Q: The target is a bacterial helix-turn-helix transcriptional regulator: MPDETGHPALDEMELGAMFAALADPLRRQVVLTLAASQDTVRHCSAFDLPVTKATRTHHFRVLRESGLIRQVDCGNARTNRLRWDDLRARFPDLVALLQAEAEAQAAHGTREGAARPDPEATRI

The starting antibody Fv, numbered sequentially along each chain, is: VH: EVQLVQSGAEVKKPGSSVKVSCKASGGSFRKHPLSWVRQAPGQGLEWMGVIEPFDGIKNYAQKFQGRVTITADESTSTAYMELSSLRSEDTAVYYCAREGRDSEDGKTISYWGQGTLVTVSS VL: NFMLTQPHSVSESPGKTVTISCTRSSGSIDDEYVQWYQQRPGSAPTTVIYDDDNRASGVPDRFSGSIDSSSNSASLTISGLKTEDEADYYCQSFDASLESWVFGGGTKLTVL

In silico complex, binder last:
């Protein structure tokens, strides 16, 4: 049963729901951005998704119900983080995949943009 | 139904601290976040911060960083706001509020405490 | 870091319609949801509109919220005004860069 805040419990997290959530390119970009950030991106609007507010809310609900993210309710606004400890406990290979993809995306973005100070890199 | 009952009015000296309590009854204490909002005499509403009782996760308004501490005690269904290093401009009515959306039906819950007057004077 | 600007006061006769504006100073009003609160004298605020245009439980149909992207503003509209609508009204939104609520300055509604 999901908890009182609408998040699946650790034993309710299922890989199929996570893959279904990640299949959408916008939701995948949200997850990879959270995985790559040294400072966790917290609010839904910070991802600059090219959708309405209602569609944005739907995408984050799908991510929450899949167990990929934990939403923190700030009253009538929400912030988001990856459920790293829970994902690591149940799906360590998925964590490794997400970290590898986030690192690959950061390396690609570096080549396309101007040179930038190299943050401390995380390697697989 | 849900009620929020706050501690009584306080008179404080500059430089001291105040801790206001907010006891929730009815509903699930863990289900929705609790915010603190203040209102100086004749002025508008000013948000101070929020706690999610489920995780204990907090966010504070930048203006109050370093002076405000928000906590929650699930066993007594009570939230607390402590404001330190008080100044005369901290004289205000302090409200606790529970606002959020039910994840099932999407209806907003919105409950406010009765307010606690804190007067800071020498 | 933005402000929400409301008129200081508005007035209108019973049975008429009033609109209270809430203009965002920087960034887009469309970035974040807007809430509206009613505060009667001597009382705590109560939510009347959440998420731009949804009425809170128990709020009459004559209250409505809307967003105007071209003027970068939100509006609270109260039709069929009643004397019990006399109150202060606050808009509120979220500033993602500060992770904080932002309230408008408030509008005193007088029903004459």

A: Every structure and binding outcome here is a computed prediction, with no measurement behind it.

Q: Does heavy-chain D55N with light-chain Y33H/W101P favour binding or disfavour it?

A: It strongly disfavours predicted binding. Beforehand, heavy-chain Asp55 forms a salt bridge with target Arg81, light-chain Tyr33 hydrogen-bonds to target Thr57 and the Lys53 backbone, and light-chain Trp101 bonds to the target's Cys74 backbone. The variant cannot be placed reliably, and no single mutation can be blamed.

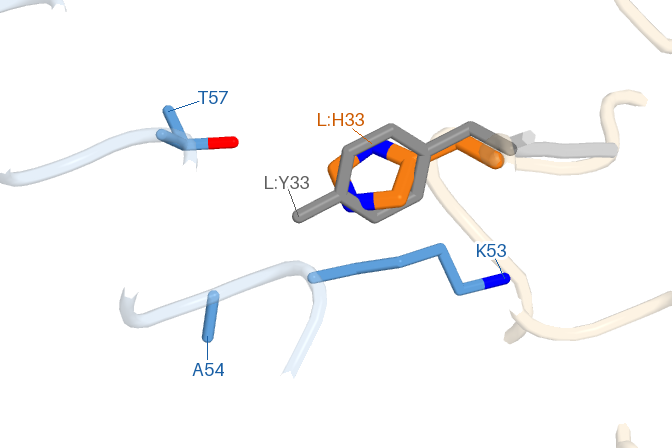
Light-chain Y33H overlaid on the earlier pose, with the old side chain gray, the new one orange, and target Lys53, Ala54 and Thr57 blue. Each close-up shows one of several predicted models, with close polar atoms joined by dashes; the text follows the consensus of the predictions, so the two can differ.

Q: Is the variant with heavy-chain S28K and light-chain Q92L/F94S predicted to bind more strongly?

A: No, it appears comparable, so the start remains the incumbent. Light-chain Leu92 rests against target Asn76 without glutamine's hydrogen bond, while Ser94 supplies one but gives up phenylalanine's packing against target His43 and Ala77. Heavy-chain Lys28 meets target Glu4 more fully. Gains and losses may cancel.

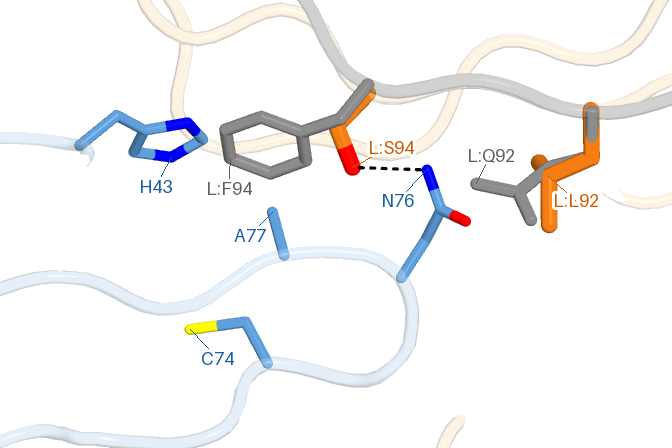
Light-chain Q92L/F94S with target His43, Cys74, Asn76 and Ala77.

Q: Can light-chain W101D be regarded as beneficial for engaging the target?

A: No, it is predicted to be detrimental. Tryptophan both covers target Cys74 and hydrogen-bonds to its backbone, whereas aspartate only grazes target Asn76. Losing the ring and its hydrogen-bond donor probably matters.

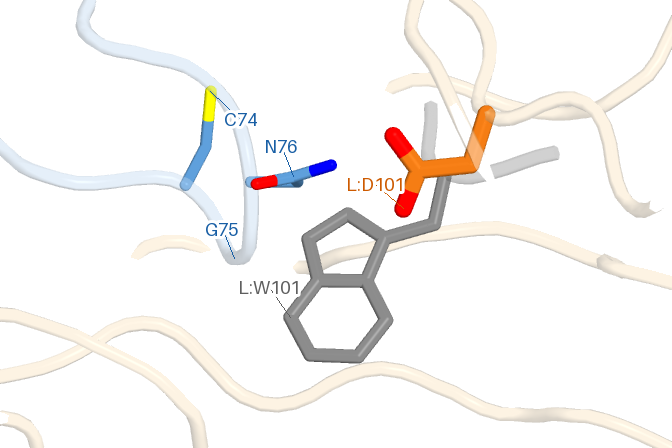
Light-chain W101D with target Cys74, Gly75 and Asn76.

Q: Does heavy-chain P33N with light-chain D31Y/Q35P favour binding?

A: It is predicted to disfavour it heavily. Originally, heavy-chain Pro33 lies against target Asp73, light-chain Asp31 makes a backbone hydrogen bond with target Arg56, and light-chain Gln35 touches target Asn76. No dependable pose emerges afterwards. Proline might distort the light-chain strand, but its effect is not isolated.

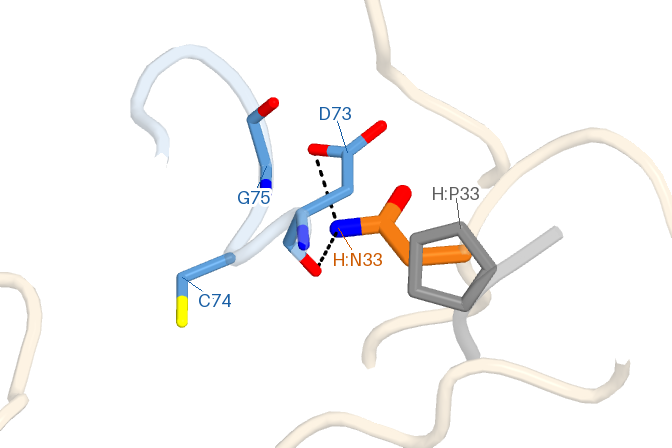
Heavy-chain P33N with target Asp73, Cys74 and Gly75.

Q: Is the light-chain W101E variant predicted to bind more strongly?

A: No, it appears to bind more weakly, and its placement is uncertain. Glutamate is longer than aspartate, but likewise cannot donate tryptophan's hydrogen bond to the target's Cys74 backbone.

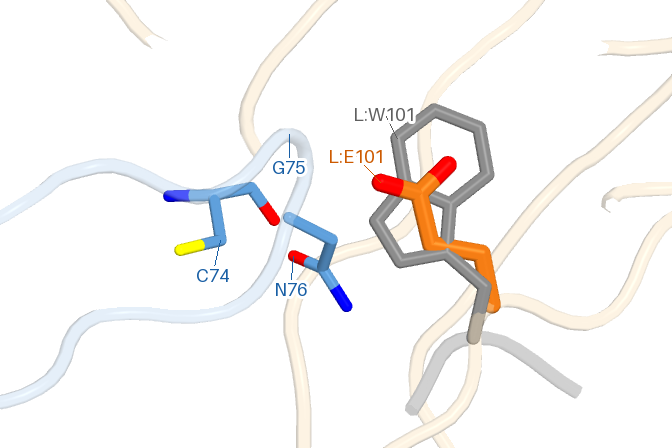
Light-chain W101E with target Cys74, Gly75 and Asn76.

Q: Can heavy-chain E52D be considered beneficial?

A: No, it is predicted to be inconsequential and is not kept. Either acid pairs with target Arg70 and sits against Val72, suggesting some tolerance for length.

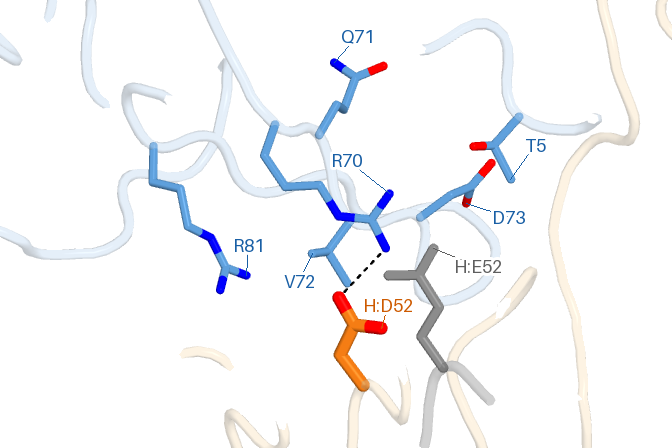
Heavy-chain E52D with target residues including Arg70, Val72 and Arg81.

Q: Does heavy-chain F54L/S103A with light-chain W101Q favour binding or disfavour it?

A: It favours predicted binding and becomes the incumbent. Heavy-chain Ser103 only brushes the target, whereas Ala103 forms a backbone-to-backbone hydrogen bond with target Glu4 and nestles against Thr5 and Gly6. Heavy-chain Leu54 preserves the contact with target Arg70. Light-chain Gln101, neutral and a donor like tryptophan, trades target Cys74 for a hydrogen bond to Asn76. The credit cannot be divided among the three.

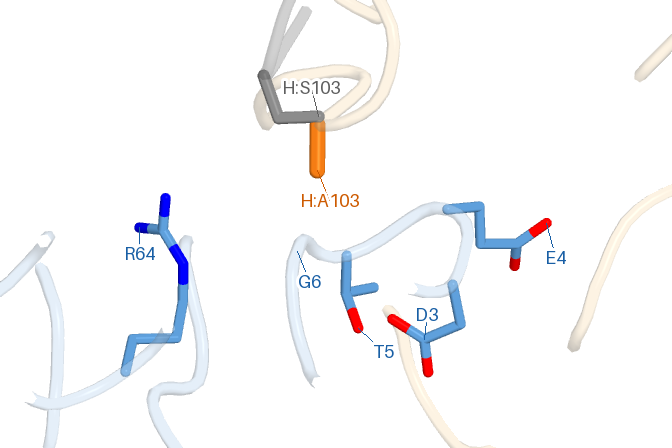
Heavy-chain S103A with target Asp3, Glu4, Thr5, Gly6 and Arg64.

Q: Is adding heavy-chain K107R predicted to strengthen binding?

A: No, binding appears far weaker. Heavy-chain Lys107 has no persistent target contact, and the arginine variant has no trustworthy pose. The contacts do not explain why so conservative a mutation costs so much.

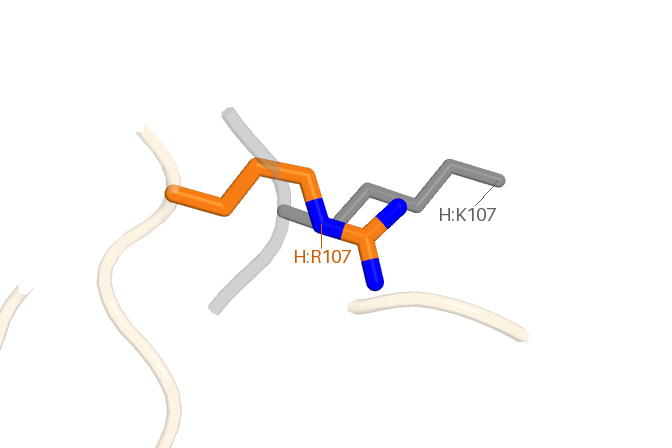
Heavy-chain K107R overlaid on the earlier pose, with no target residue near enough to draw.

Q: Can heavy-chain A103S/E104S with light-chain Q101E be regarded as beneficial?

A: No, it is detrimental in the prediction. Heavy-chain Ser103 bonds to the backbone of target Thr5 in place of Glu4, and Ser104 adds only glancing contacts. Light-chain Glu101 loses the hydrogen bond to target Asn76, which fits the earlier trouble with acids there, though the other mutations may contribute.

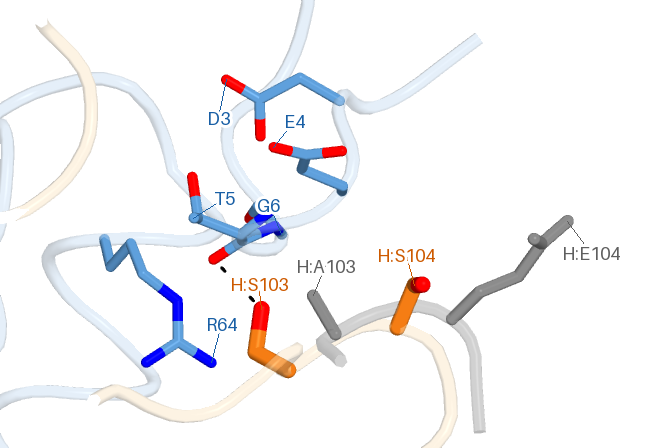
Heavy-chain A103S/E104S with target Asp3, Glu4, Thr5, Gly6 and Arg64.

Q: Does light-chain V34D favour binding or disfavour it?

A: It favours predicted binding and joins the incumbent. Neither valine nor aspartate steadily touches the target, and neighbouring light-chain Gln35 loses its contact with target Asn76. The contacts leave this gain unexplained.

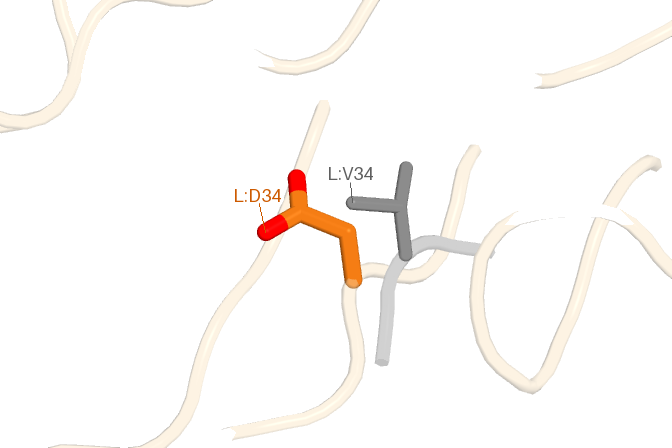
Light-chain V34D, with no target residue near enough to draw.

Q: Is the variant with light-chain Q101E alone predicted to bind more strongly?

A: No, it appears to bind much more weakly. Glutamine hydrogen-bonds to target Asn76, while the glutamate variant finds no reliable placement. Their shapes are nearly identical, so this step points to the added charge or the missing donor.

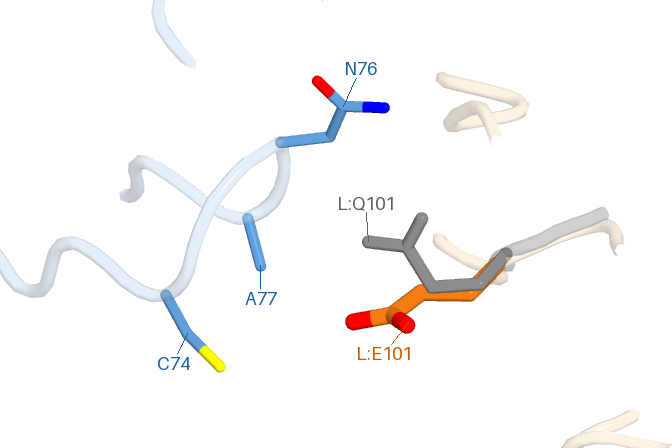
Light-chain Q101E with target Cys74, Asn76 and Ala77.

Q: Is heavy-chain F29L/G106D/K107R beneficial for engagement?

A: No, it is computed to be detrimental. None of these positions holds a target contact before or after, so the effect is presumably indirect. Elsewhere, despite some new contacts, heavy-chain Lys31 loses a salt bridge to target Asp3, and heavy-chain Glu52 a hydrogen bond to target Thr79.

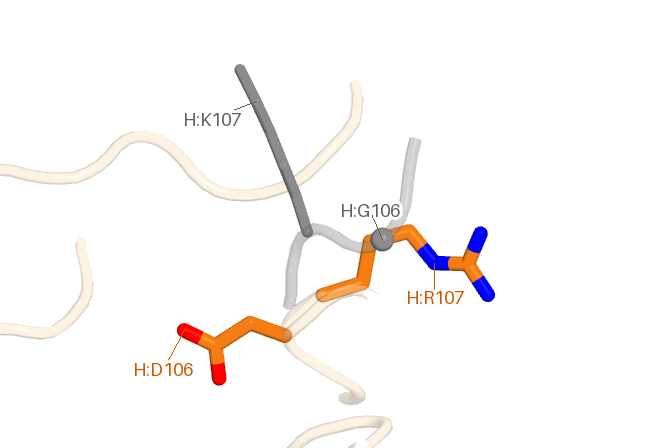
Heavy-chain G106D/K107R, with the old binder overlaid on the new pose and no target residue near enough to draw.

Q: Does heavy-chain K31P with light-chain E32V/F94Y favour binding?

A: It disfavours predicted binding. Heavy-chain Pro31 touches target Thr5 but forfeits lysine's salt bridge to Asp3. Light-chain Val32 leans on target His43 but loses glutamate's hydrogen bond to Ser45. Light-chain Tyr94 meets target His43 and Ala77 as phenylalanine does, so the lost polar contacts are plausible causes, though none is isolated.

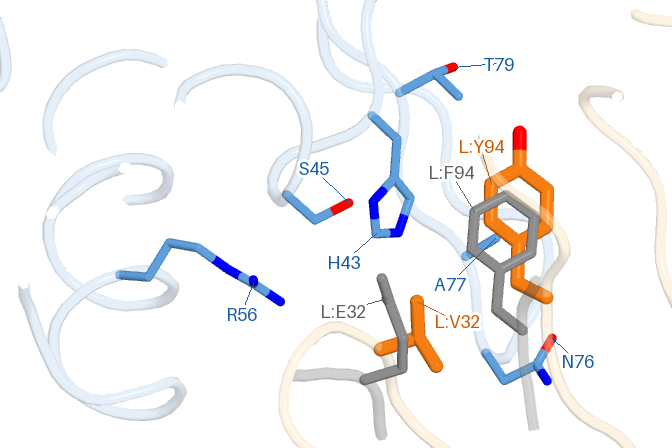
Light-chain E32V/F94Y with target residues including His43, Ser45 and Ala77.

Q: Is the heavy-chain D55K variant predicted to bind more strongly?

A: No, it appears far weaker. Aspartate forms a salt bridge with target Arg81, and lysine would put like charges together. That repulsion is a reasonable inference, although the variant yields no credible pose to inspect.

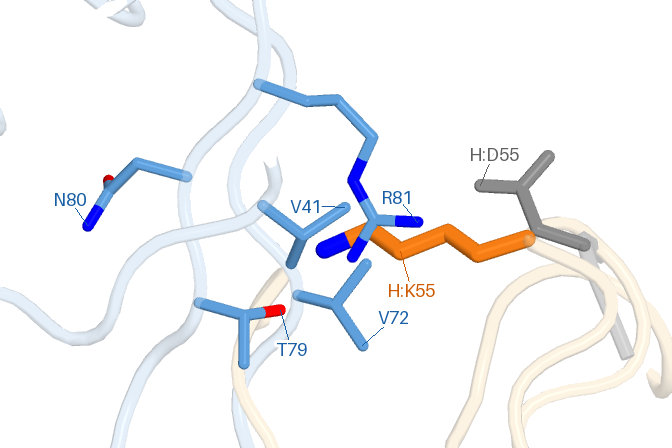
Heavy-chain D55K overlaid on the earlier pose, with target residues including Val72, Thr79 and Arg81.

Q: Can heavy-chain G100Y be regarded as beneficial?

A: Yes, it is predicted to be beneficial and is kept. Glycine makes no lasting contact, whereas tyrosine lies against target Asp73. Heavy-chain Glu99 gains a backbone-to-backbone hydrogen bond with target Gly75, and heavy-chain Lys31 gains contact with target Glu4 and Thr5. These apparently outweigh losses that include a salt bridge between light-chain Asp51 and target Arg78.

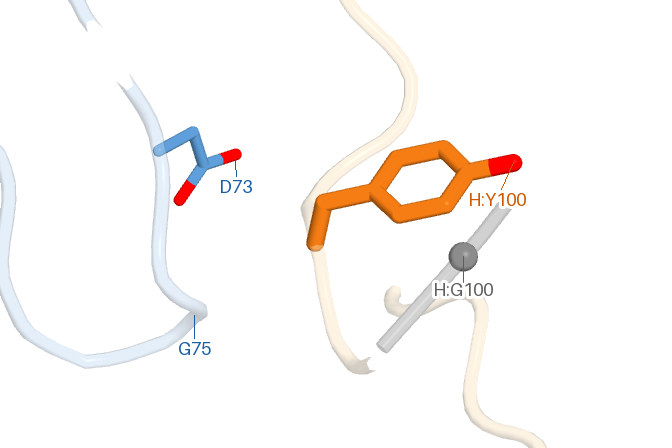
Heavy-chain G100Y with target Asp73 and Gly75, the old binder overlaid on the new pose.

Q: Which design is best overall?

A: The one carrying heavy-chain F54L/G100Y/S103A and light-chain V34D/W101Q, whose interface is confidently modelled and predicted to be far better than the start's: VH: EVQLVQSGAEVKKPGSSVKVSCKASGGSFRKHPLSWVRQAPGQGLEWMGVIEPLDGIKNYAQKFQGRVTITADESTSTAYMELSSLRSEDTAVYYCAREYRDAEDGKTISYWGQGTLVTVSS VL: NFMLTQPHSVSESPGKTVTISCTRSSGSIDDEYDQWYQQRPGSAPTTVIYDDDNRASGVPDRFSGSIDSSSNSASLTISGLKTEDEADYYCQSFDASLESQVFGGGTKLTVL

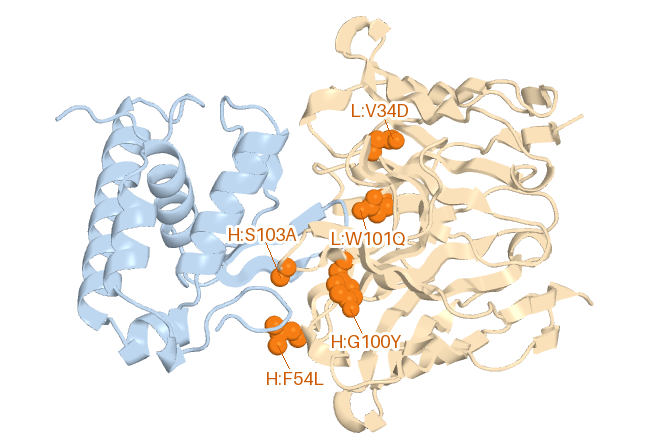
The final complex, with the target pale blue, the binder pale orange and the side chains that differ from the start as orange spheres.

Q: What does this target want from a binder?

A: The predictions favour both chains gripping the target from Val72 to Ala77. Heavy-chain Pro33, Glu52 and Tyr100 and light-chain Phe94 provide packing, with tyrosine preferred to glycine at heavy-chain 100 and either acid tolerated at 52. Light-chain 101 seems to need a neutral hydrogen-bond donor.

Around that core, the favoured design matches charges: heavy-chain Asp55 with target Arg81, heavy-chain Lys31 with target Asp3, and light-chain Asp52 with target Lys53. Light-chain Glu32 and Tyr33 hydrogen-bond to target Ser45 and Thr57 respectively, and small heavy-chain Ala103 fits against target Thr5.

The predictions disfavour acids at light-chain 101 and charge reversal at heavy-chain 55. They also suggest caution with new prolines, though these appear only alongside other mutations. Positions without direct contacts matter too: aspartate is favoured over valine at light-chain 34, and lysine over arginine at heavy-chain 107.